# Fitting a minibinder to erythronolide synthase

How can a small protein cover a surface where greasy side chains sit among charged ones? The site considered here mixes alanines, a leucine and a tryptophan with several aspartates and an arginine, and burying a charge without a partner is costly. The target is erythronolide synthase, modules 5 and 6, from the Mycobacterium ulcerans group.

The target sequence, which may be a single domain: MMGAGLSNIDSGELDERQLADWLIGKVGLYLNMSPGSVDVDLPLPECGIDSAMSLSLCADLQREHGIEADATIVWDYPTIRAMAAHLMSGEF

The starting binder, 89 residues long: SLADLNEVQNILKDIVKNDQTLEKLREAFKKFEEKRDKITAGFTPEQKRLVEEKRRRARELASQPDVDPSEFLDGIMEYIYESKKIERR

Structure prediction before any mutation:
């Protein structure tokens, strides 16, 4: 049984670092890479993120965080650092 | 319009999360093509030319019987993105 509730105790709110960490995990999952290998400053298309992964990312953002992101976000904010900053500055 | 483009994007998002098959991607592309005249109605001739390059790529991919679904989806999304850049202007 996973202790999923413990992560909610840490702060009770999502911040930019937590979102960046989540993105690192997702990108690693999509690319079959360890999180430590994911470069937050390298453009995601150059890392190998394709359109299917970008669409999946947007679906996961909605499902897991309630964030409605445009599926083209990877082209407008193409690094994890830029994307996390953009998403935290939005209407969420 | 952005609304027409967003509708096609939402269809593609559902396809990717459920079952990304060439049949479903072709259906989504056909729906986008049915909306093409409406989406581009306000574009200048130069803007239409820029989008046409991406459209020609996507149509070429759609015509290949065994195209890689990921490559075809990339072509469709580039076409959508180019159109959205113009609509945002």
């Amino acid at each position: 049984m996973m202790g999923a509730g413990l992560s909610n105790i840490d702060s009770g709110e999502l911040d930019e670092r937590q979102l960046a960490d989540w993105l690192i995990g997702k990108v690693g999952l999509y690319l079959n890479m360890s999180p430590g290998s994911v470069d937050v400053d390298l453009p995601l298309p150059e890392c190998g993120i394709d359109s299917a992964m970008s669409l999946s990312l947007c679906a996961d953002l909605q499902r897991e965080h309630g964030i409605e992101a445009d599926a083209t976000i990877v082209w407008d904010y193409p690094t994890i650092r830029a994307m996390a900053a953009h998403l935290m500055s939005g209407e969420f | 319009s952005l609304a027409d483009l967003n509708e096609v994007q939402n269809i593609l998002k559902d396809i990717v999360k459920n079952d990304q098959t060439l049949e479903k991607l072709r259906e989504a592309f056909k729906k986008f093509e049915e909306k093409r005249d409406k989406i581009t109605a306000g574009f200048t001739p130069e803007q239409k030319r820029l989008v046409e390059e991406k459209r020609r790529r996507a149509r070429e991919l759609a015509s290949q019987p065994d195209v890689d679904p990921s490559e075809f989806l990339d072509g469709i999304m580039e076409y959508i993105y180019e159109s959205k850049k113009i609509e945002r202007r």

All structures and outcomes here are computed predictions, untested by experiment. Each step makes one or two replacements in the parent, meaning the best design so far, and is compared with it.

## K17E+E78K

On binder helix 1, K17 rests against target S56 and A59 and pairs with D60, but lies near the positive R63. Binder E78, on helix 4, has no lasting contact. Does K17E+E78K strengthen predicted binding?

Yes, it does, and both replacements carry forward. E17 keeps target A59 and forms a salt bridge with R63, while K78 lies against target W75. Turning repulsion into attraction and covering an aromatic ring could each help, but their shares cannot be separated.

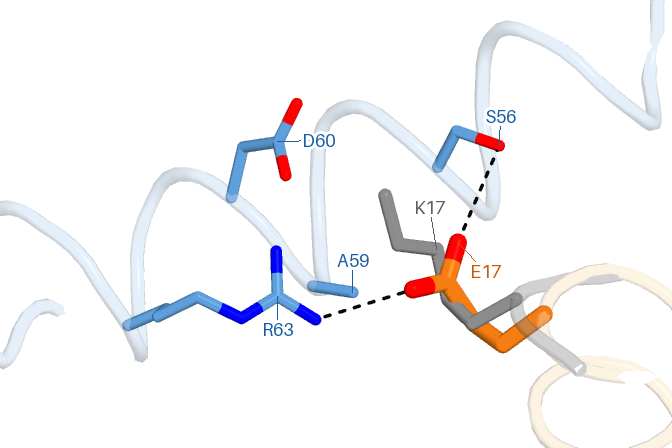
K17E beside target S56, A59, D60 and R63, with the old side chain gray, the new one orange and target residues blue. Only one of the repeated predictions is pictured each time, with dashes for its possible hydrogen bonds; the description keeps to bonds found in a majority of the models.

## K38R+R89Q

Neither binder K38, on helix 2, nor R89, at the chain's end, steadily touches the target. Is the K38R+R89Q variant predicted to bind less well than the parent?

No, it is predicted to bind better, and becomes the parent. Neither new residue engages the target, and binder E17 now sits near the like charge of target D60. The contacts do not explain the gain.

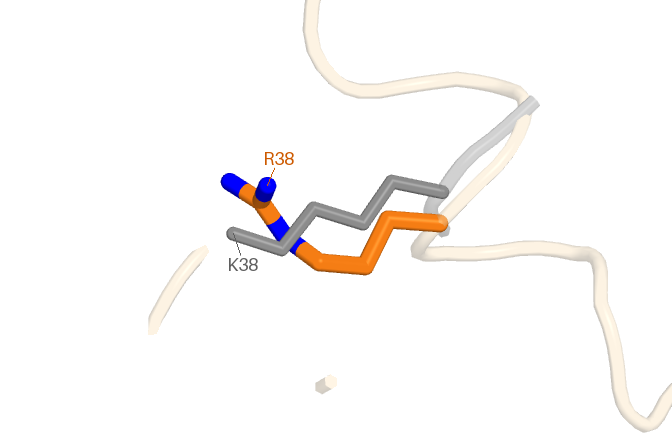
K38R, with no target residue near enough to draw.

## L73G+K84R

On binder helix 4, L73 nestles against target S51, A52 and L55, while K84 forms a salt bridge with target D70. Is L73G+K84R deleterious to modelled binding?

Yes, severely, and the parent stays. The variant cannot be placed reliably on the target. Glycine removes a nonpolar side chain and tends to loosen helices, making it a likelier cause than the charge-preserving K84R, though neither is tested alone.

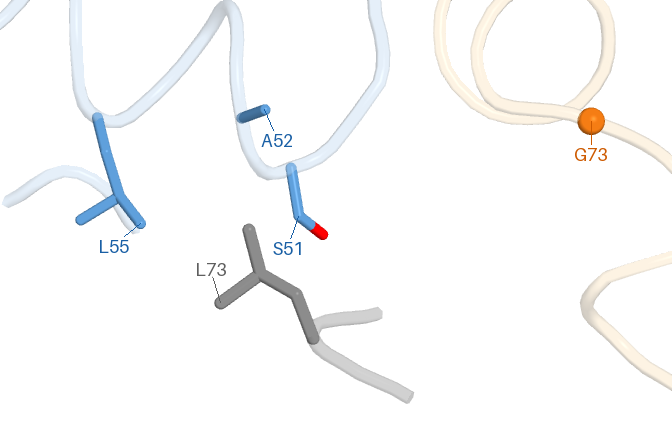
L73G laid onto the parent's pose, with target S51, A52 and L55.

## Y81H

Binder Y81, on helix 4, lies against target T72, W75 and D76 and hydrogen bonds to that aspartate. Suppose Y81H is called a better binder: do the predictions agree?

They disagree; it is about equal, so tyrosine remains. H81 reproduces both the packing and the hydrogen bond, suggesting that a smaller ring with a polar group can do the same job.

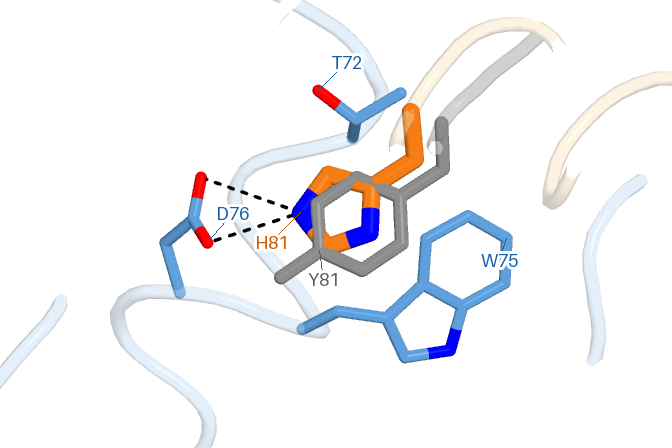
Y81H with target T72, W75 and D76.

## L12R+V16G

On binder helix 1, L12 only grazes target L55, while V16 sits against target A52 and L55. Does L12R+V16G strengthen predicted binding?

No, predicted binding gets far weaker, and the pair is dropped. No dependable bound arrangement emerges. Losing valine's nonpolar contact, making the helix more flexible and bringing a charge near the target's leucine may all contribute.

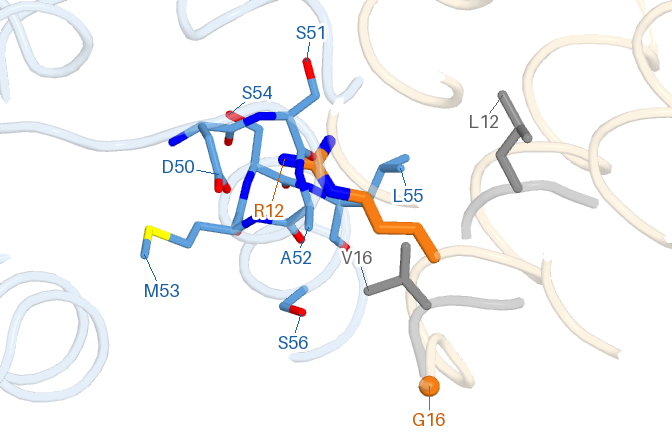
L12R+V16G laid onto the parent's pose, with target residues D50 through S56.

## V16W+Y81H

Binder V16 covers target A52 and L55, and binder Y81 meets target T72, W75 and D76. Is the V16W+Y81H variant expected to bind less well than the parent?

Yes, far less well in the prediction, so it is set aside. W16 still touches target A52 and L55, and H81 keeps the hydrogen bond to target D76. Among other shifts, however, binder M77 leaves target L55 and binder E17 leaves target A59. Since Y81H alone is neutral, the likely cause is a tryptophan too bulky for valine's place.

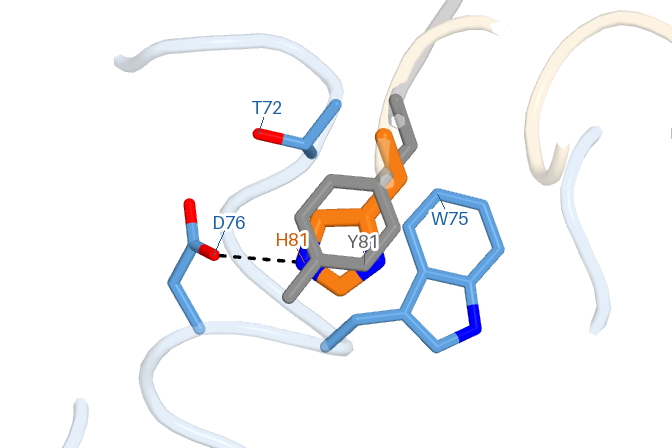
Y81H in the V16W+Y81H variant, with target T72, W75 and D76.

## Q20F

Binder Q20, in the loop after helix 1, just brushes target A52. Is Q20F deleterious to modelled binding?

No, it is predicted to be advantageous, and it joins the parent. F20 settles against target A52, and binder K13 gains contact with target L55. The phenyl ring probably suits alanine's methyl group better than a polar amide does, extending the nonpolar contact made by binder V16 and L73.

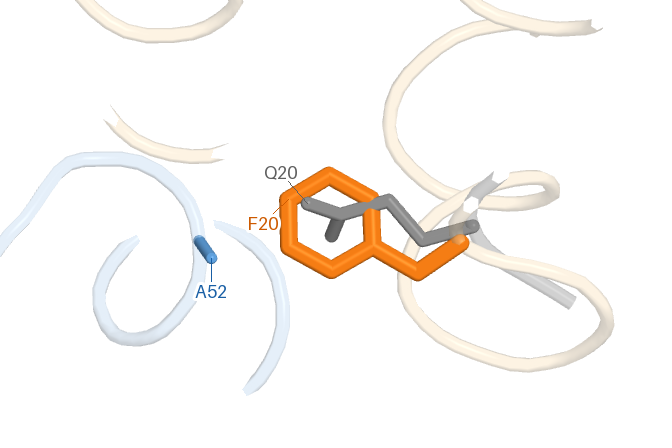
Q20F with target A52.

## Q9R+K13A

On binder helix 1, Q9 hydrogen bonds to target D70, and K13 lies across target L55 and A59. Would the predictions agree that Q9R+K13A makes a better binder?

They disagree; computed binding is worse, and neither replacement is kept. R9 forms a salt bridge with target D70 and touches L55, but A13 hardly reaches that leucine. Binder V16 also loses target L55, and binder E17 loses target S56 and A59. The new salt bridge apparently cannot offset the contacts lost along the helix.

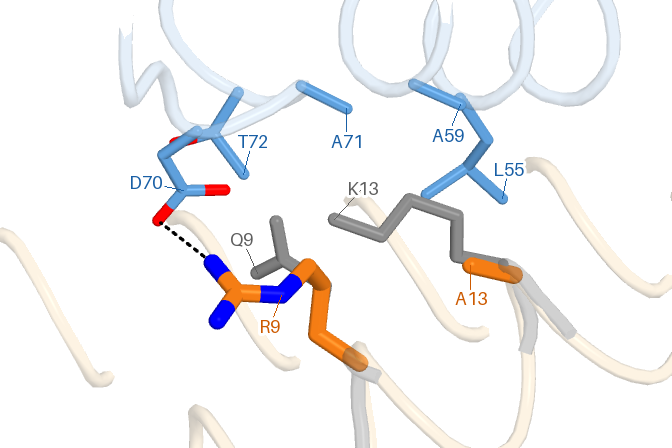
Q9R+K13A with target L55, A59, D70, A71 and T72.

## Y81F

Binder Y81 offers its ring to target T72 and W75 and a hydrogen bond to target D76. Does Y81F, which removes only the hydroxyl, strengthen predicted binding?

No, predicted binding gets weaker, and tyrosine stays. F81 keeps target T72 and W75 but loses D76, and binder K78 slips off target W75. Together with the neutral histidine result, this suggests that the hydrogen bond matters.

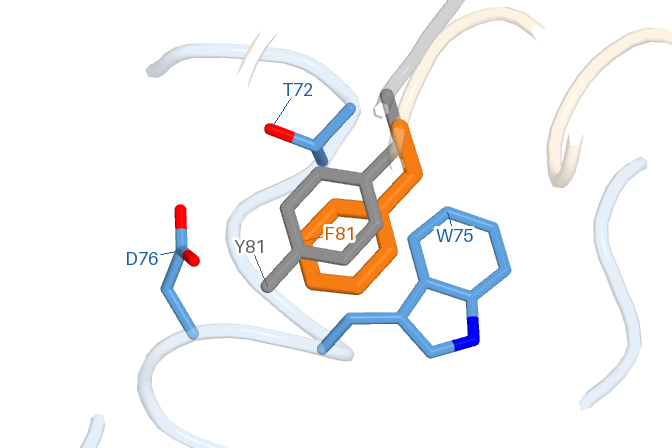
Y81F with target T72, W75 and D76.

## V16Q+M77R

Binder V16 touches target A52 and L55, while M77, on binder helix 4, spans target S51, L55 and W75. Is the V16Q+M77R variant predicted to bind less well than the parent?

Yes, far less well, and it is discarded. Its position on the target is too uncertain for contacts to be read. Both replacements put polar groups where nonpolar ones meet target L55, and stripping water from them is probably costly.

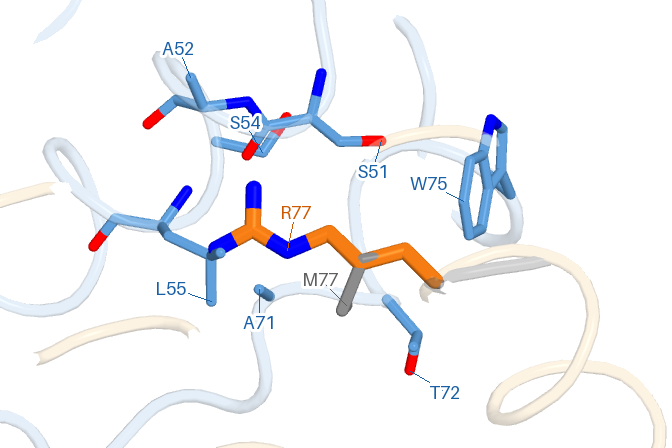
M77R laid onto the parent's pose, with target residues including S51, L55 and W75.

## K78W+Y81L

Binder K78 and Y81 both touch target W75, and the tyrosine also reaches target T72 and D76. Is K78W+Y81L deleterious to modelled binding?

Yes, strongly, so the parent is unchanged. W78 still meets target W75, L81 keeps target T72 and W75, and binder R88 gains a hydrogen bond to target T72. Leucine, like phenylalanine, cannot supply the bond to target D76. The larger setback here could reflect the missing ring at 81, the added bulk at 78, or both.

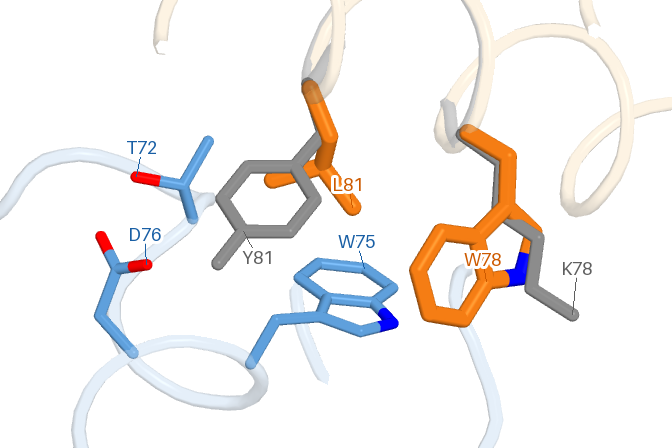
K78W+Y81L with target T72, W75 and D76.

## K13R+L73I

Binder K13 leans on target L55 and A59, and binder L73 on target S51, A52 and L55. If K13R+L73I is claimed to bind better, do the predictions agree?

They disagree; it is about equal and is not adopted. R13 keeps only target A59. I73 holds target A52 and L55, while binder D74 takes up the packing against target S51. Preserving charge at one position and nonpolar bulk at the other seems enough to maintain the fit.

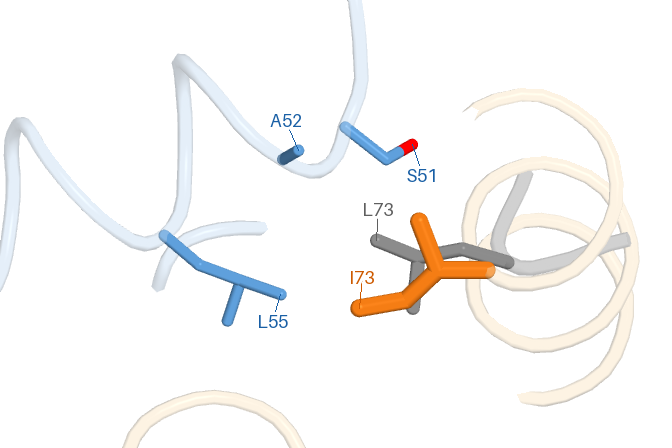
L73I with target S51, A52 and L55.

## Q9R+L73Y

Binder Q9 shares a hydrogen bond with target D70, while binder L73 covers target S51, A52 and L55. Does Q9R+L73Y strengthen predicted binding?

No, predicted binding gets much weaker, and the parent stands. The binder shifts on the target: Y73 touches only target S51, R9 moves to target T72 and D76, and K13 trades target L55 and A59 for D70 and T72. Q9R brings no such shift when paired with K13A, so the larger, more polar tyrosine is the likelier cause.

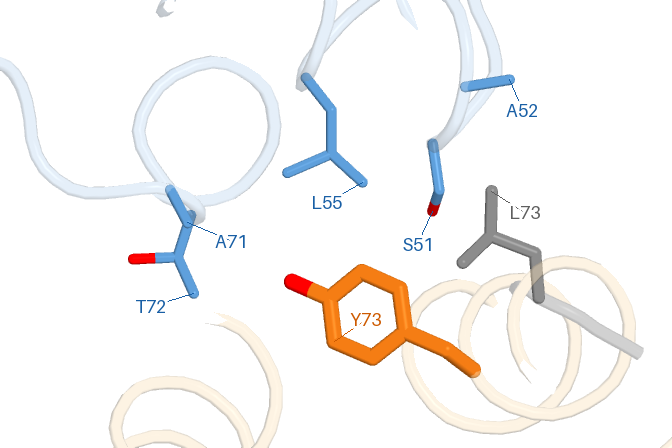
L73Y with target S51, A52, L55, A71 and T72.

## Q9W+L73S

This step again alters binder Q9, the partner of target D70, and binder L73, which rests on target S51, A52 and L55. Is the Q9W+L73S variant expected to bind less well than the parent?

Yes, far less well in the prediction, and it is dropped. The modelling yields no trustworthy placement. Serine is probably too small and polar to stand in for leucine, although the bulky tryptophan may also interfere.

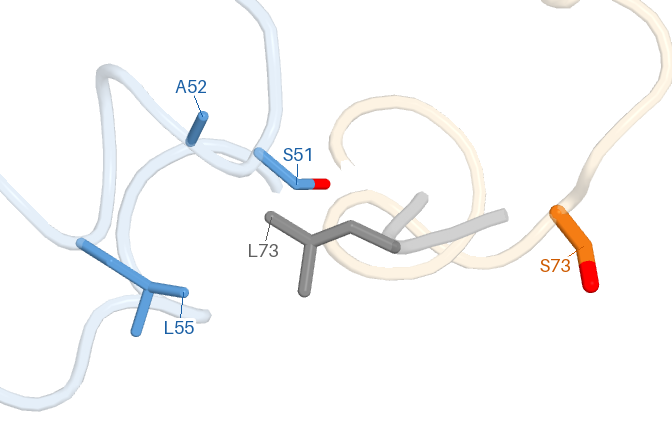
L73S laid onto the parent's pose, with target S51, A52 and L55.

## V16I

Binder V16 fits against target A52 and L55, and isoleucine is just one carbon larger. Is V16I deleterious to modelled binding?

Yes, it is, so valine remains. I16 keeps target A52 but loses L55. Binder K13 also comes off that leucine, and binder E17 loses target S56 and A59. As with tryptophan here, extra volume appears to disturb the neighbouring contacts.

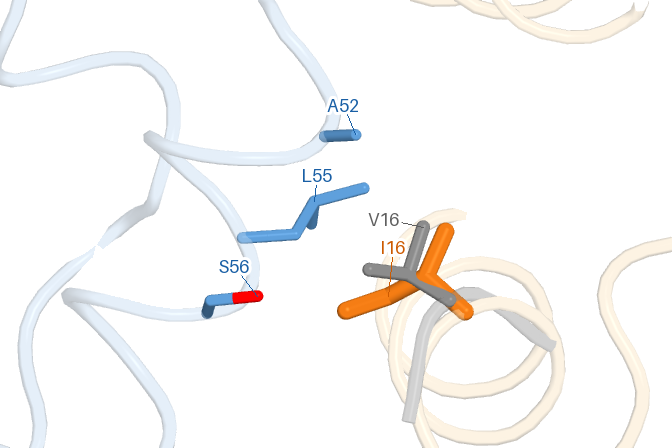
V16I with target A52, L55 and S56.

## S70I+Y81H

On binder helix 4, S70 only skims target D50, while Y81 engages target T72, W75 and D76. Do the predictions agree with calling S70I+Y81H a better binder?

They disagree; it is about equal, and the parent is retained. I70 rests against target D50, and H81 again preserves tyrosine's contacts. A hydrocarbon side chain probably gains little from touching a charged aspartate.

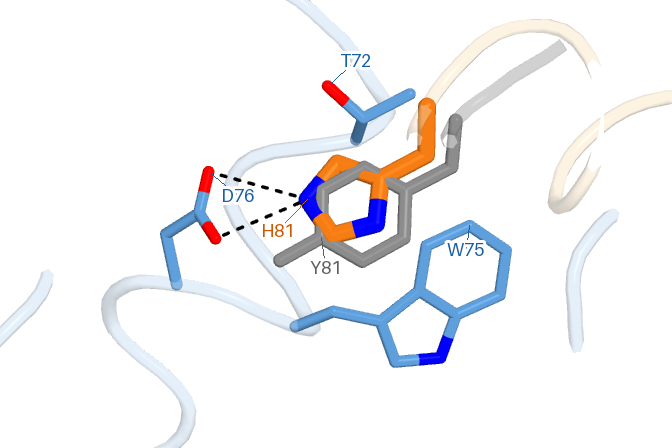
Y81H in the S70I+Y81H variant, with target T72, W75 and D76.

## S70N

Binder S70 makes only glancing contact with target D50. Does S70N strengthen predicted binding?

No, predicted binding stays about the same, and serine is kept. N70 merely brushes target D50 and A52. Since isoleucine is also tolerated, this position seems to be peripheral.

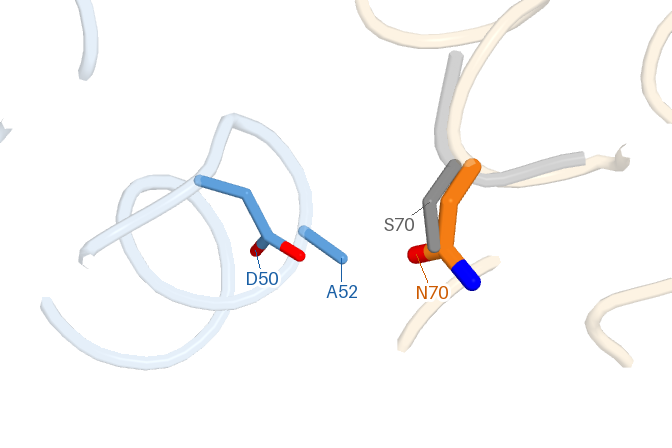
S70N with target D50 and A52.

## What does this target want from a binder?

The best design in the series carries K17E+Q20F+K38R+E78K+R89Q. It is predicted to bind far better than the start, with a confidently modelled interface.

Its sequence: SLADLNEVQNILKDIVENDFTLEKLREAFKKFEEKRDRITAGFTPEQKRLVEEKRRRARELASQPDVDPSEFLDGIMKYIYESKKIERQ

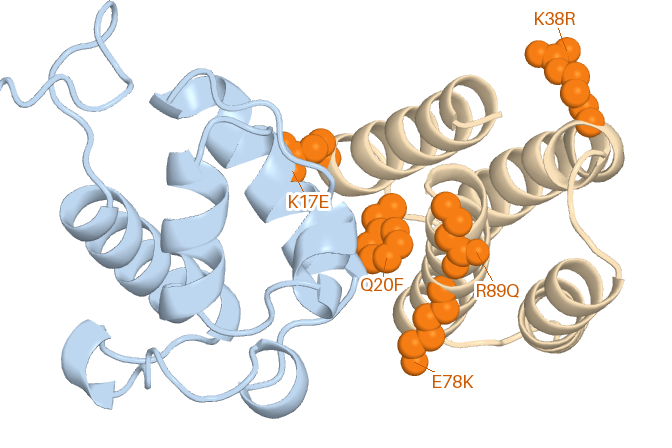
The final complex, with the target pale blue, the binder pale orange and side chains that differ from the start as orange spheres.

The predictions favor a closely fitted nonpolar centre, with binder V16, L73 and M77 around target L55, and binder F20 extending the cover over target A52. Size appears to matter: position 16 prefers valine even to isoleucine, while position 73 accepts leucine or isoleucine.

Around that centre, they favor polar partners. Binder position 81 does best with a ring that can hydrogen bond to target D76, either tyrosine or histidine. Binder E17 pairs with target R63 and binder K78 covers target W75, a benefit seen only jointly, and a long, positive side chain seems to suit position 13. Binder Q9, K84 and R88 attend to target D70, and binder D74 hydrogen bonds to target S51, though none of these is tested alone.

The predictions argue against extra bulk at binder position 16 and against losing the hydrogen bond at 81. On the evidence of paired replacements, they also disfavor glycine, polar or charged residues and large rings in the nonpolar centre.